# Substitutions in a nanobody designed against a hemerythrin-like metal-binding protein

The target was a hemerythrin-like metal-binding protein, with the sequence: MALMVWNDKFSVGVKELDDHHKKLVALVNELHDAMKVGKTKEIMDDIIARLTDYTKFHFLAEEKYMVKYSYPQYTQHKLEHDKFTEKVLQFQKDLKDGKFAISMEIMTFLKDWLINHISGSDKKYGPFFNEHGLK

The starting nanobody, numbered sequentially rather than by an antibody scheme, was: QVQLVESGGGLVQAGGSLRLSCAASGYTDGIDFMGWFRQAPGKEREGVAAMNDDLEISLYADSVKGRFTISRDKGKNTVYLQMDSLKPEDTATYYCAALESRNYYEGTYQWGQGTQVTVSS

Predicted starting complex, target first:
Amino acid sequence: MALMVWNDKFSVGVKELDDHHKKLVALVNELHDAMKVGKTKEIMDDIIARLTDYTKFHFLAEEKYMVKYSYPQYTQHKLEHDKFTEKVLQFQKDLKDGKFAISMEIMTFLKDWLINHISGSDKKYGPFFNEHGLK
Amino acid sequence: QVQLVESGGGLVQAGGSLRLSCAASGYTDGIDFMGWFRQAPGKEREGVAAMNDDLEISLYADSVKGRFTISRDKGKNTVYLQMDSLKPEDTATYYCAALESRNYYEGTYQWGQGTQVTVSS
Repeated sequence: MALMVWNDKFSVGVKELDDHHKKLVALVNELHDAMKVGKTKEIMDDIIARLTDYTKFHFLAEEKYMVKYSYPQYTQHKLEHDKFTEKVLQFQKDLKDGKFAISMEIMTFLKDWLINHISGSDKKYGPFFNEHGLK
Repeated sequence: QVQLVESGGGLVQAGGSLRLSCAASGYTDGIDFMGWFRQAPGKEREGVAAMNDDLEISLYADSVKGRFTISRDKGKNTVYLQMDSLKPEDTATYYCAALESRNYYEGTYQWGQGTQVTVSS
């Protein structure tokens, strides 16, 4: 049973960015499955690294369009991205240090953050990007 | 605020069992997971067990695996720690902890006041 199930209501009205969001959901589900079956730390670190890399790629894509089209809420949106990146870097340090329950903290954060960000902040840019011909 | 109240500590012989309880009250809707930590005199607080029902995950410290079982009664916002095959090394103050999700950028641990467990040889 997947932790996060894509729903078309999560669509932001831009196919490229929806595809990124689906990949992020899949990576979070991959991490969750690994945790449930007790995969090794090496495997968990690899999944977290791939999730981090893909998130960076995705944020840059969103921010590129926001700058190109002069999206009015760009600064606030980028702040959310920067705070996420800072948090994931701290999680990677805590994971390396062996902090108790860190994997559960990571999953709690990722589940809540992705759903709220995609359904909230990302949804707001859809009509704006569509007005500029990005679909 | 959530408030956490532990109970069930006491003095027990080595090899014995205890069951700790932690009741959560107040604003419990935001609790993501609950767990147990312990601190022996002169040592740093260490994690013992944690669980999150929604994630279907339970975690244990290596030193207690197979001897301790964490469980939760969803209807009462209560988490339990069943402690079997107790050893003198398990002697510590046991603290209940809850991670509250306040927004997707930050979670905050809330702590109970602790309950003493003493295991005599």

Nothing was measured at the bench; every structure and every effect on binding was computed.

1. When the binder was edited by L59F, it was predicted to bind much less strongly. L59, in CDR2, had rested against target A101 and M104, whereas the variant could not be placed on the target with confidence. A rigid aromatic ring may have fitted poorly there.

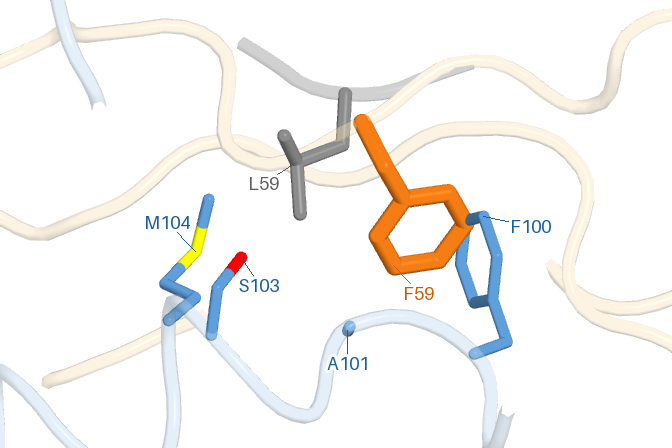
L59F, overlaid on the parent's pose near target F100, A101 and M104, with the old side chain gray, the new one orange and target residues blue. These views use one predicted model apiece and draw its polar contacts as dashes; the text counts only contacts that most of the models share.

2. Carrying L55Y, the binder was greatly impaired in predicted binding relative to the parent sequence. This CDR2 leucine had lain against target L3 and M107, its backbone hydrogen-bonded to target H32. The tyrosine variant gave no reliable pose, so the cause remained uncertain.

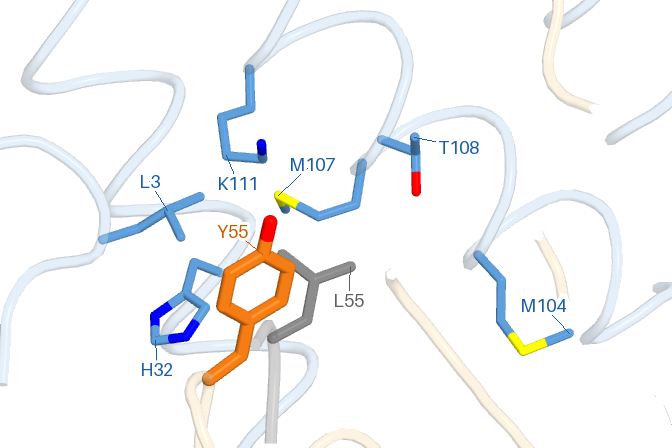
L55Y near target L3, H32 and M107.

3. In simulations, the D32R + I57L + Y105F variant was predicted to bind more favorably than the parent sequence, and replaced it. In CDR1, D32 had placed a negative charge near target D112; arginine turned that likely repulsion into a salt bridge. In CDR2, L57 touched target H32, M35, K36 and M107. In CDR3, F105 kept the tyrosine's contacts with target K83 and W113, added target K87 and F109, and hydrogen-bonded to that lysine through its backbone. Any of these substitutions could have contributed.

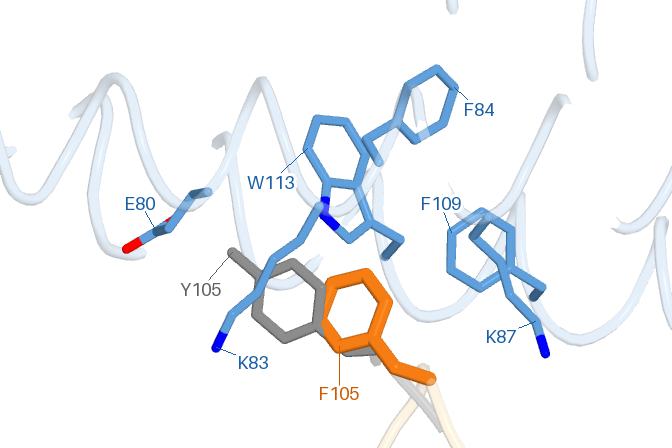
Y105F among target K83, K87, F109 and W113.

4. The computed verdict on E56D + L57S + Y109W was a severely impaired binder, with no trustworthy pose. Binder E56 had formed a salt bridge with target K36, L57 had covered the patch around target M35, and Y109 in CDR3 had hydrogen-bonded to target E105. A shorter acid, a small polar residue and a bulkier ring could each have disrupted those interactions.

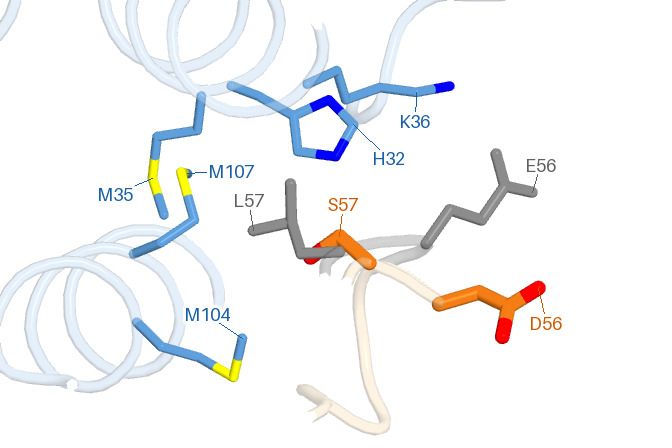
L57S and E56D, overlaid on the parent's pose near target H32, M35 and K36.

5. With N52Q + L55Y, the binder was expected to bind less strongly. In CDR2, Q52 preserved the asparagine's contact with target M104 and hydrogen bond to target T108. Y55 settled into a pose this time and hydrogen-bonded to target D112, but left target M107. Both candidates containing Y55 fared worse, suggesting that leucine better suited this partly nonpolar site.

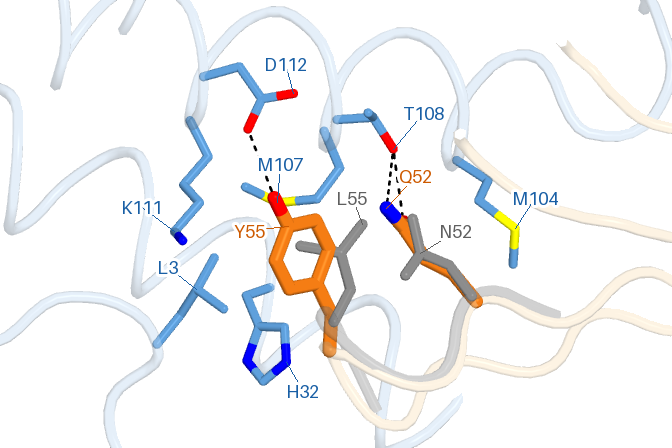
L55Y and N52Q near target L3, M104, M107, T108 and D112.

6. Carrying D54Y + Y109S, the binder fell far below the parent sequence in modelled binding. D54, in CDR2, had only grazed target L3, while Y54 reached target T108, K111 and D112, hydrogen-bonding to the last. However, S109 lost the tyrosine's hold on target E105, and binder R32, F33 and L57 also shed contacts. These losses may have outweighed the gains.

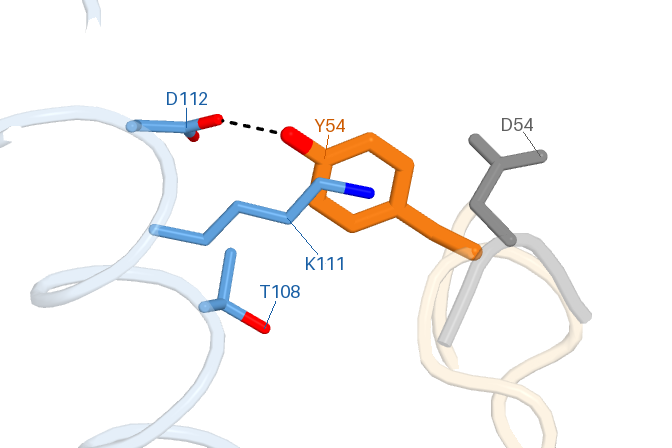
D54Y beside target T108, K111 and D112.

7. The T28I + L99Y variant was computed to bind more favorably and became the parent sequence. Position 28, in CDR1, made no lasting target contact before or after, and position 99, in CDR3, lay against target E105 in both designs. The contacts did not explain the gain, although the ring may have offered a broader packing surface.

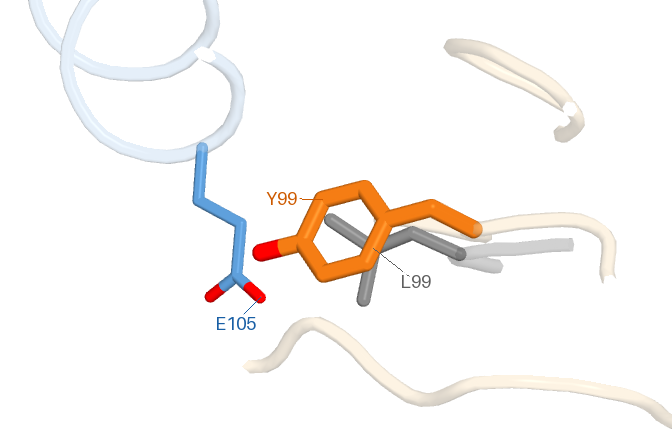
L99Y beside target E105.

8. L59Y was judged an impaired binder in the predictions. The tyrosine kept target A101 but exchanged target M104 for F100, and binder Y109 stopped packing against target E105. Together with L59F, this suggested that position 59 accommodated rings poorly.

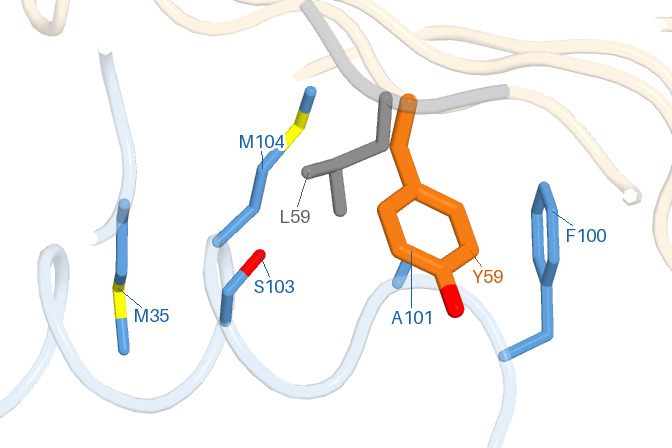
L59Y near target F100, A101 and M104.

9. Edited by F33S + L57V + Y99F, the binder was predicted to bind less strongly. F33, in CDR1, had spanned target A101, M104 and E105, while serine only brushed the methionine. The shorter V57 lost target H32 and M107, and F99 stayed against target E105. Reduced nonpolar packing at 33 and 57 was a plausible cause.

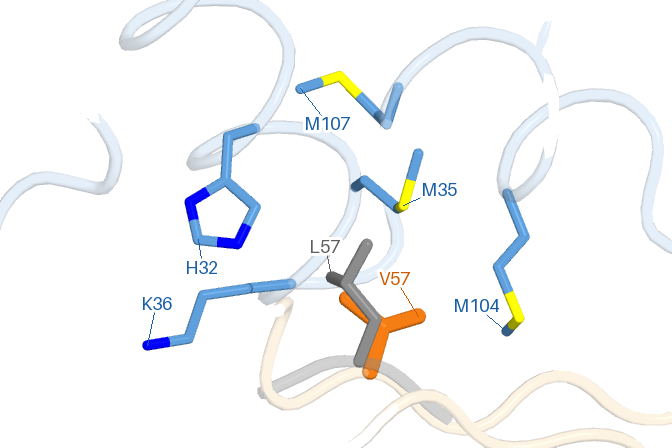
L57V near target H32, M35, K36, M104 and M107.

10. Bearing F33W + Y109Q, the binder was weaker than the parent sequence in computed binding. W33 met the same target residues as phenylalanine, but Q109 gave up the packing and hydrogen bond with target E105. That pointed toward position 109, although a poorer fit of tryptophan could not be excluded.

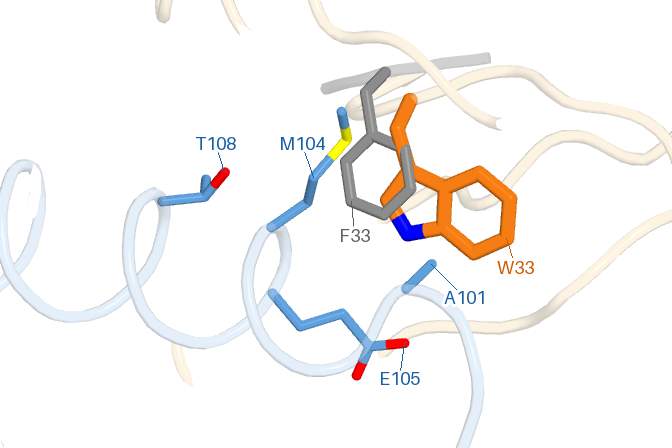
F33W against target A101, M104 and E105.

11. In simulations, L57Q + L59M + F105Q was predicted to bind less favorably. Q57 retained only target M104, and Q105 let go of the site around target F109 and W113. M59 added target F100, and binder E106 gained a salt bridge to target K87. Apparently these did not repay the exchange of two hydrophobic side chains for polar ones.

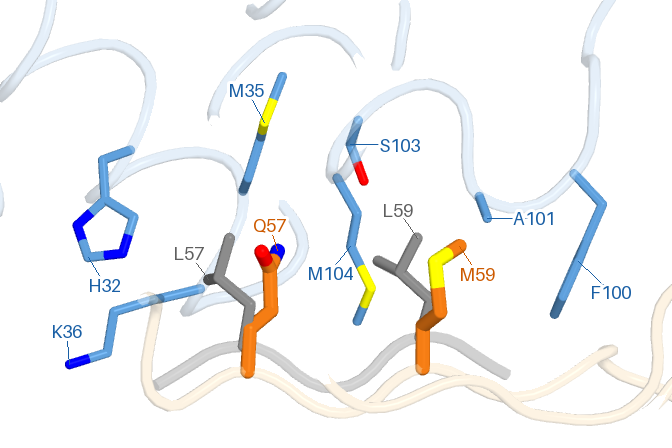
L57Q and L59M near target M35, F100, A101 and M104.

12. The predicted verdict on F33L + A50I was a roughly equivalent binder, and the parent sequence stood. L33 kept target M104 and E105 but lost A101. In CDR2, A50 had touched only target F100, whereas isoleucine also reached target A101 and M104. One side chain may have filled space vacated by the other.

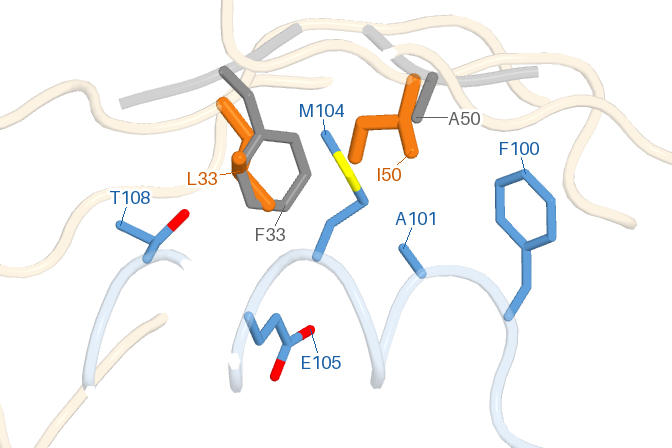
F33L and A50I near target F100, A101, M104 and E105.

13. With R32H + F33K, the binder was expected to bind far less strongly. H32 in the binder lost the arginine's contact with target T108 and salt bridge to target D112, while K33 left the patch around target M104 and merely skimmed T108. Histidine is shorter and mostly uncharged, and lysine probably replaced a packed ring poorly.

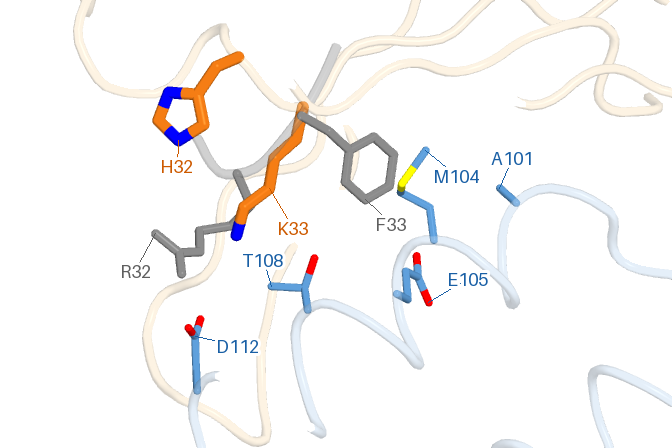
F33K and R32H near target M104, E105, T108 and D112.

14. Carrying L59K, the binder was about unchanged in predicted binding, so the parent sequence remained. The lysine lay against target F100 instead of A101 and M104, and binder A50 picked up the methionine. Leucine's contacts thus seemed replaceable, and a flexible chain appeared better tolerated here than a ring.

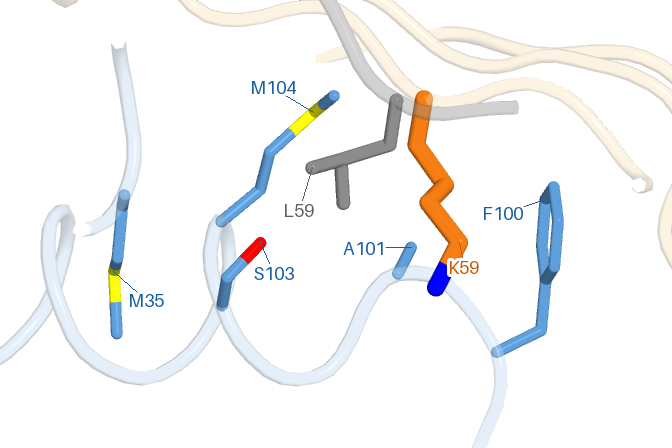
L59K near target F100, A101 and M104.

15. The F33N variant was computed to bind less favorably than the parent sequence. Asparagine kept target M104 and hydrogen-bonded to target T108, but lost target A101 and E105. Because this substitution came alone, it gave direct evidence that the new polar contact did not make up for the ring.

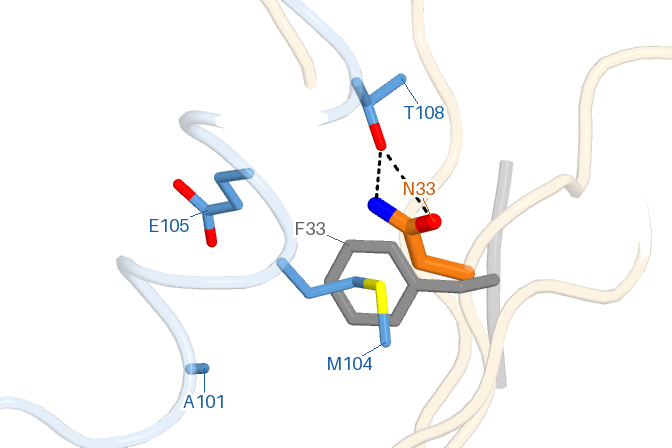
F33N near target A101, M104, E105 and T108.

16. F33Y + Y99L + Y104K came out of the calculations as a greatly impaired binder. Y33 gained a hydrogen bond to target E105 but lost target A101, and L99 had no stable contact. In CDR3, Y104 had lain against target F109, D112 and N116, hydrogen-bonding to the last; lysine scarcely reached that surface. Removing both CDR3 rings probably contributed.

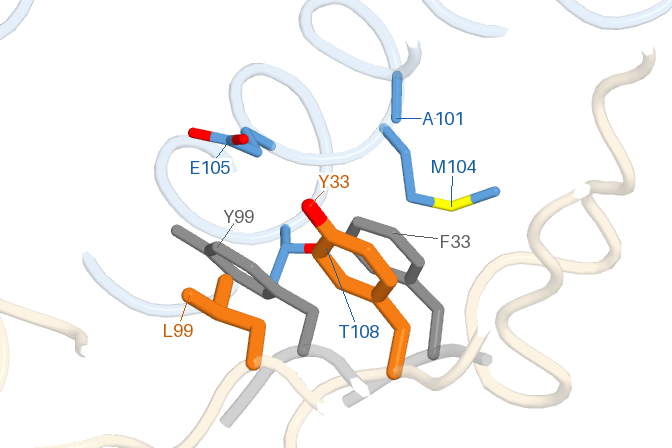
F33Y and Y99L near target A101, M104 and E105.

17. Edited by F33L + N52R + L57I, the binder was predicted to bind much less strongly. L33 held only target M104, R52 left that methionine and bonded to target T108, and I57 lost target H32, K36 and M107. Binder R32 also slipped off target T108. Packing seemed to have thinned across both loops, this time without I50 to compensate.

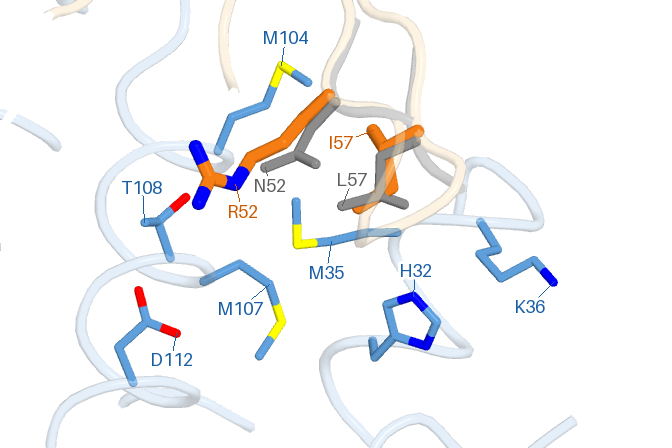
L57I and N52R near target H32, M35, M104, M107 and T108.

18. Carrying G107T, the binder was improved in modelled binding and became the parent sequence. This CDR3 glycine had made no persistent contact, whereas threonine hydrogen-bonded to target K87, which lost its bond to the backbone of binder F105. The new bond may have been better placed, or threonine may have stiffened the loop.

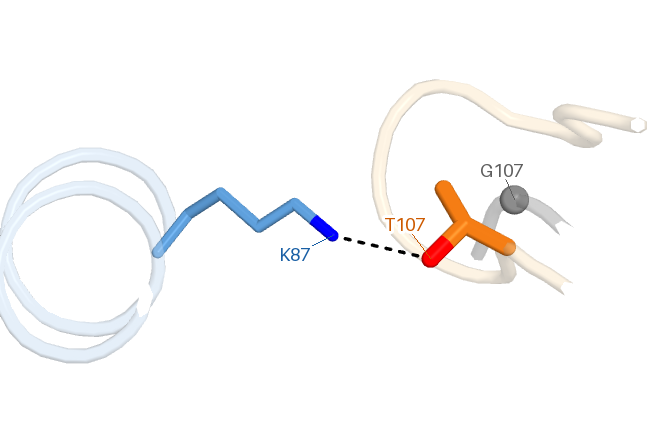
G107T beside target K87.

The best design overall carried T28I + D32R + I57L + L99Y + Y105F + G107T. It had a confidently modelled interface and was predicted to bind far better than the start.

Its sequence was: QVQLVESGGGLVQAGGSLRLSCAASGYIDGIRFMGWFRQAPGKEREGVAAMNDDLELSLYADSVKGRFTISRDKGKNTVYLQMDSLKPEDTATYYCAAYESRNYFETTYQWGQGTQVTVSS

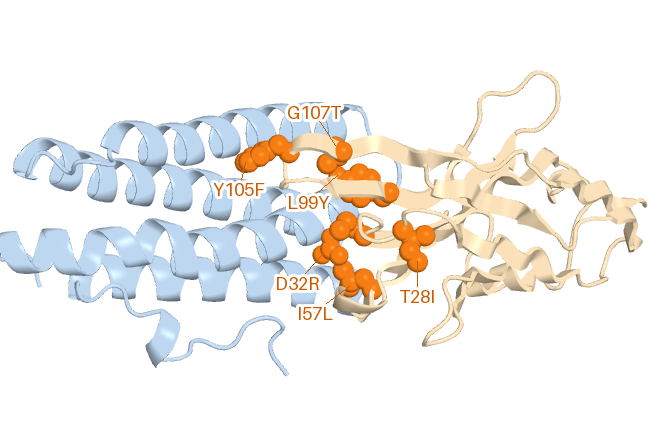
The final complex, with the target pale blue, the binder pale orange and the side chains that differ from the start as orange spheres.

The predictions favored hydrophobic cover over the target surface around M35, A101, M104 and M107, supplied by binder F33, L55 and L57, with framework F37 on target F100. They also favored aromatic CDR3 residues: Y104 and F105 around target F109 and W113, and Y99 and Y109 against target E105. The favored polar partners were binder R32 for target D112, E56 for target K36, N52 for target T108 and T107 for target K87. Many of these preferences rested on combined substitutions, so their individual weights remained uncertain.

Binder position 59 tolerated lysine, and position 33 tolerated leucine when accompanied by I50. The predictions argued against rings at 59, tyrosine at 55, small or polar residues at 33 and 57, and removing the CDR3 aromatics. New hydrogen bonds generally did not rescue candidates that had given up packing.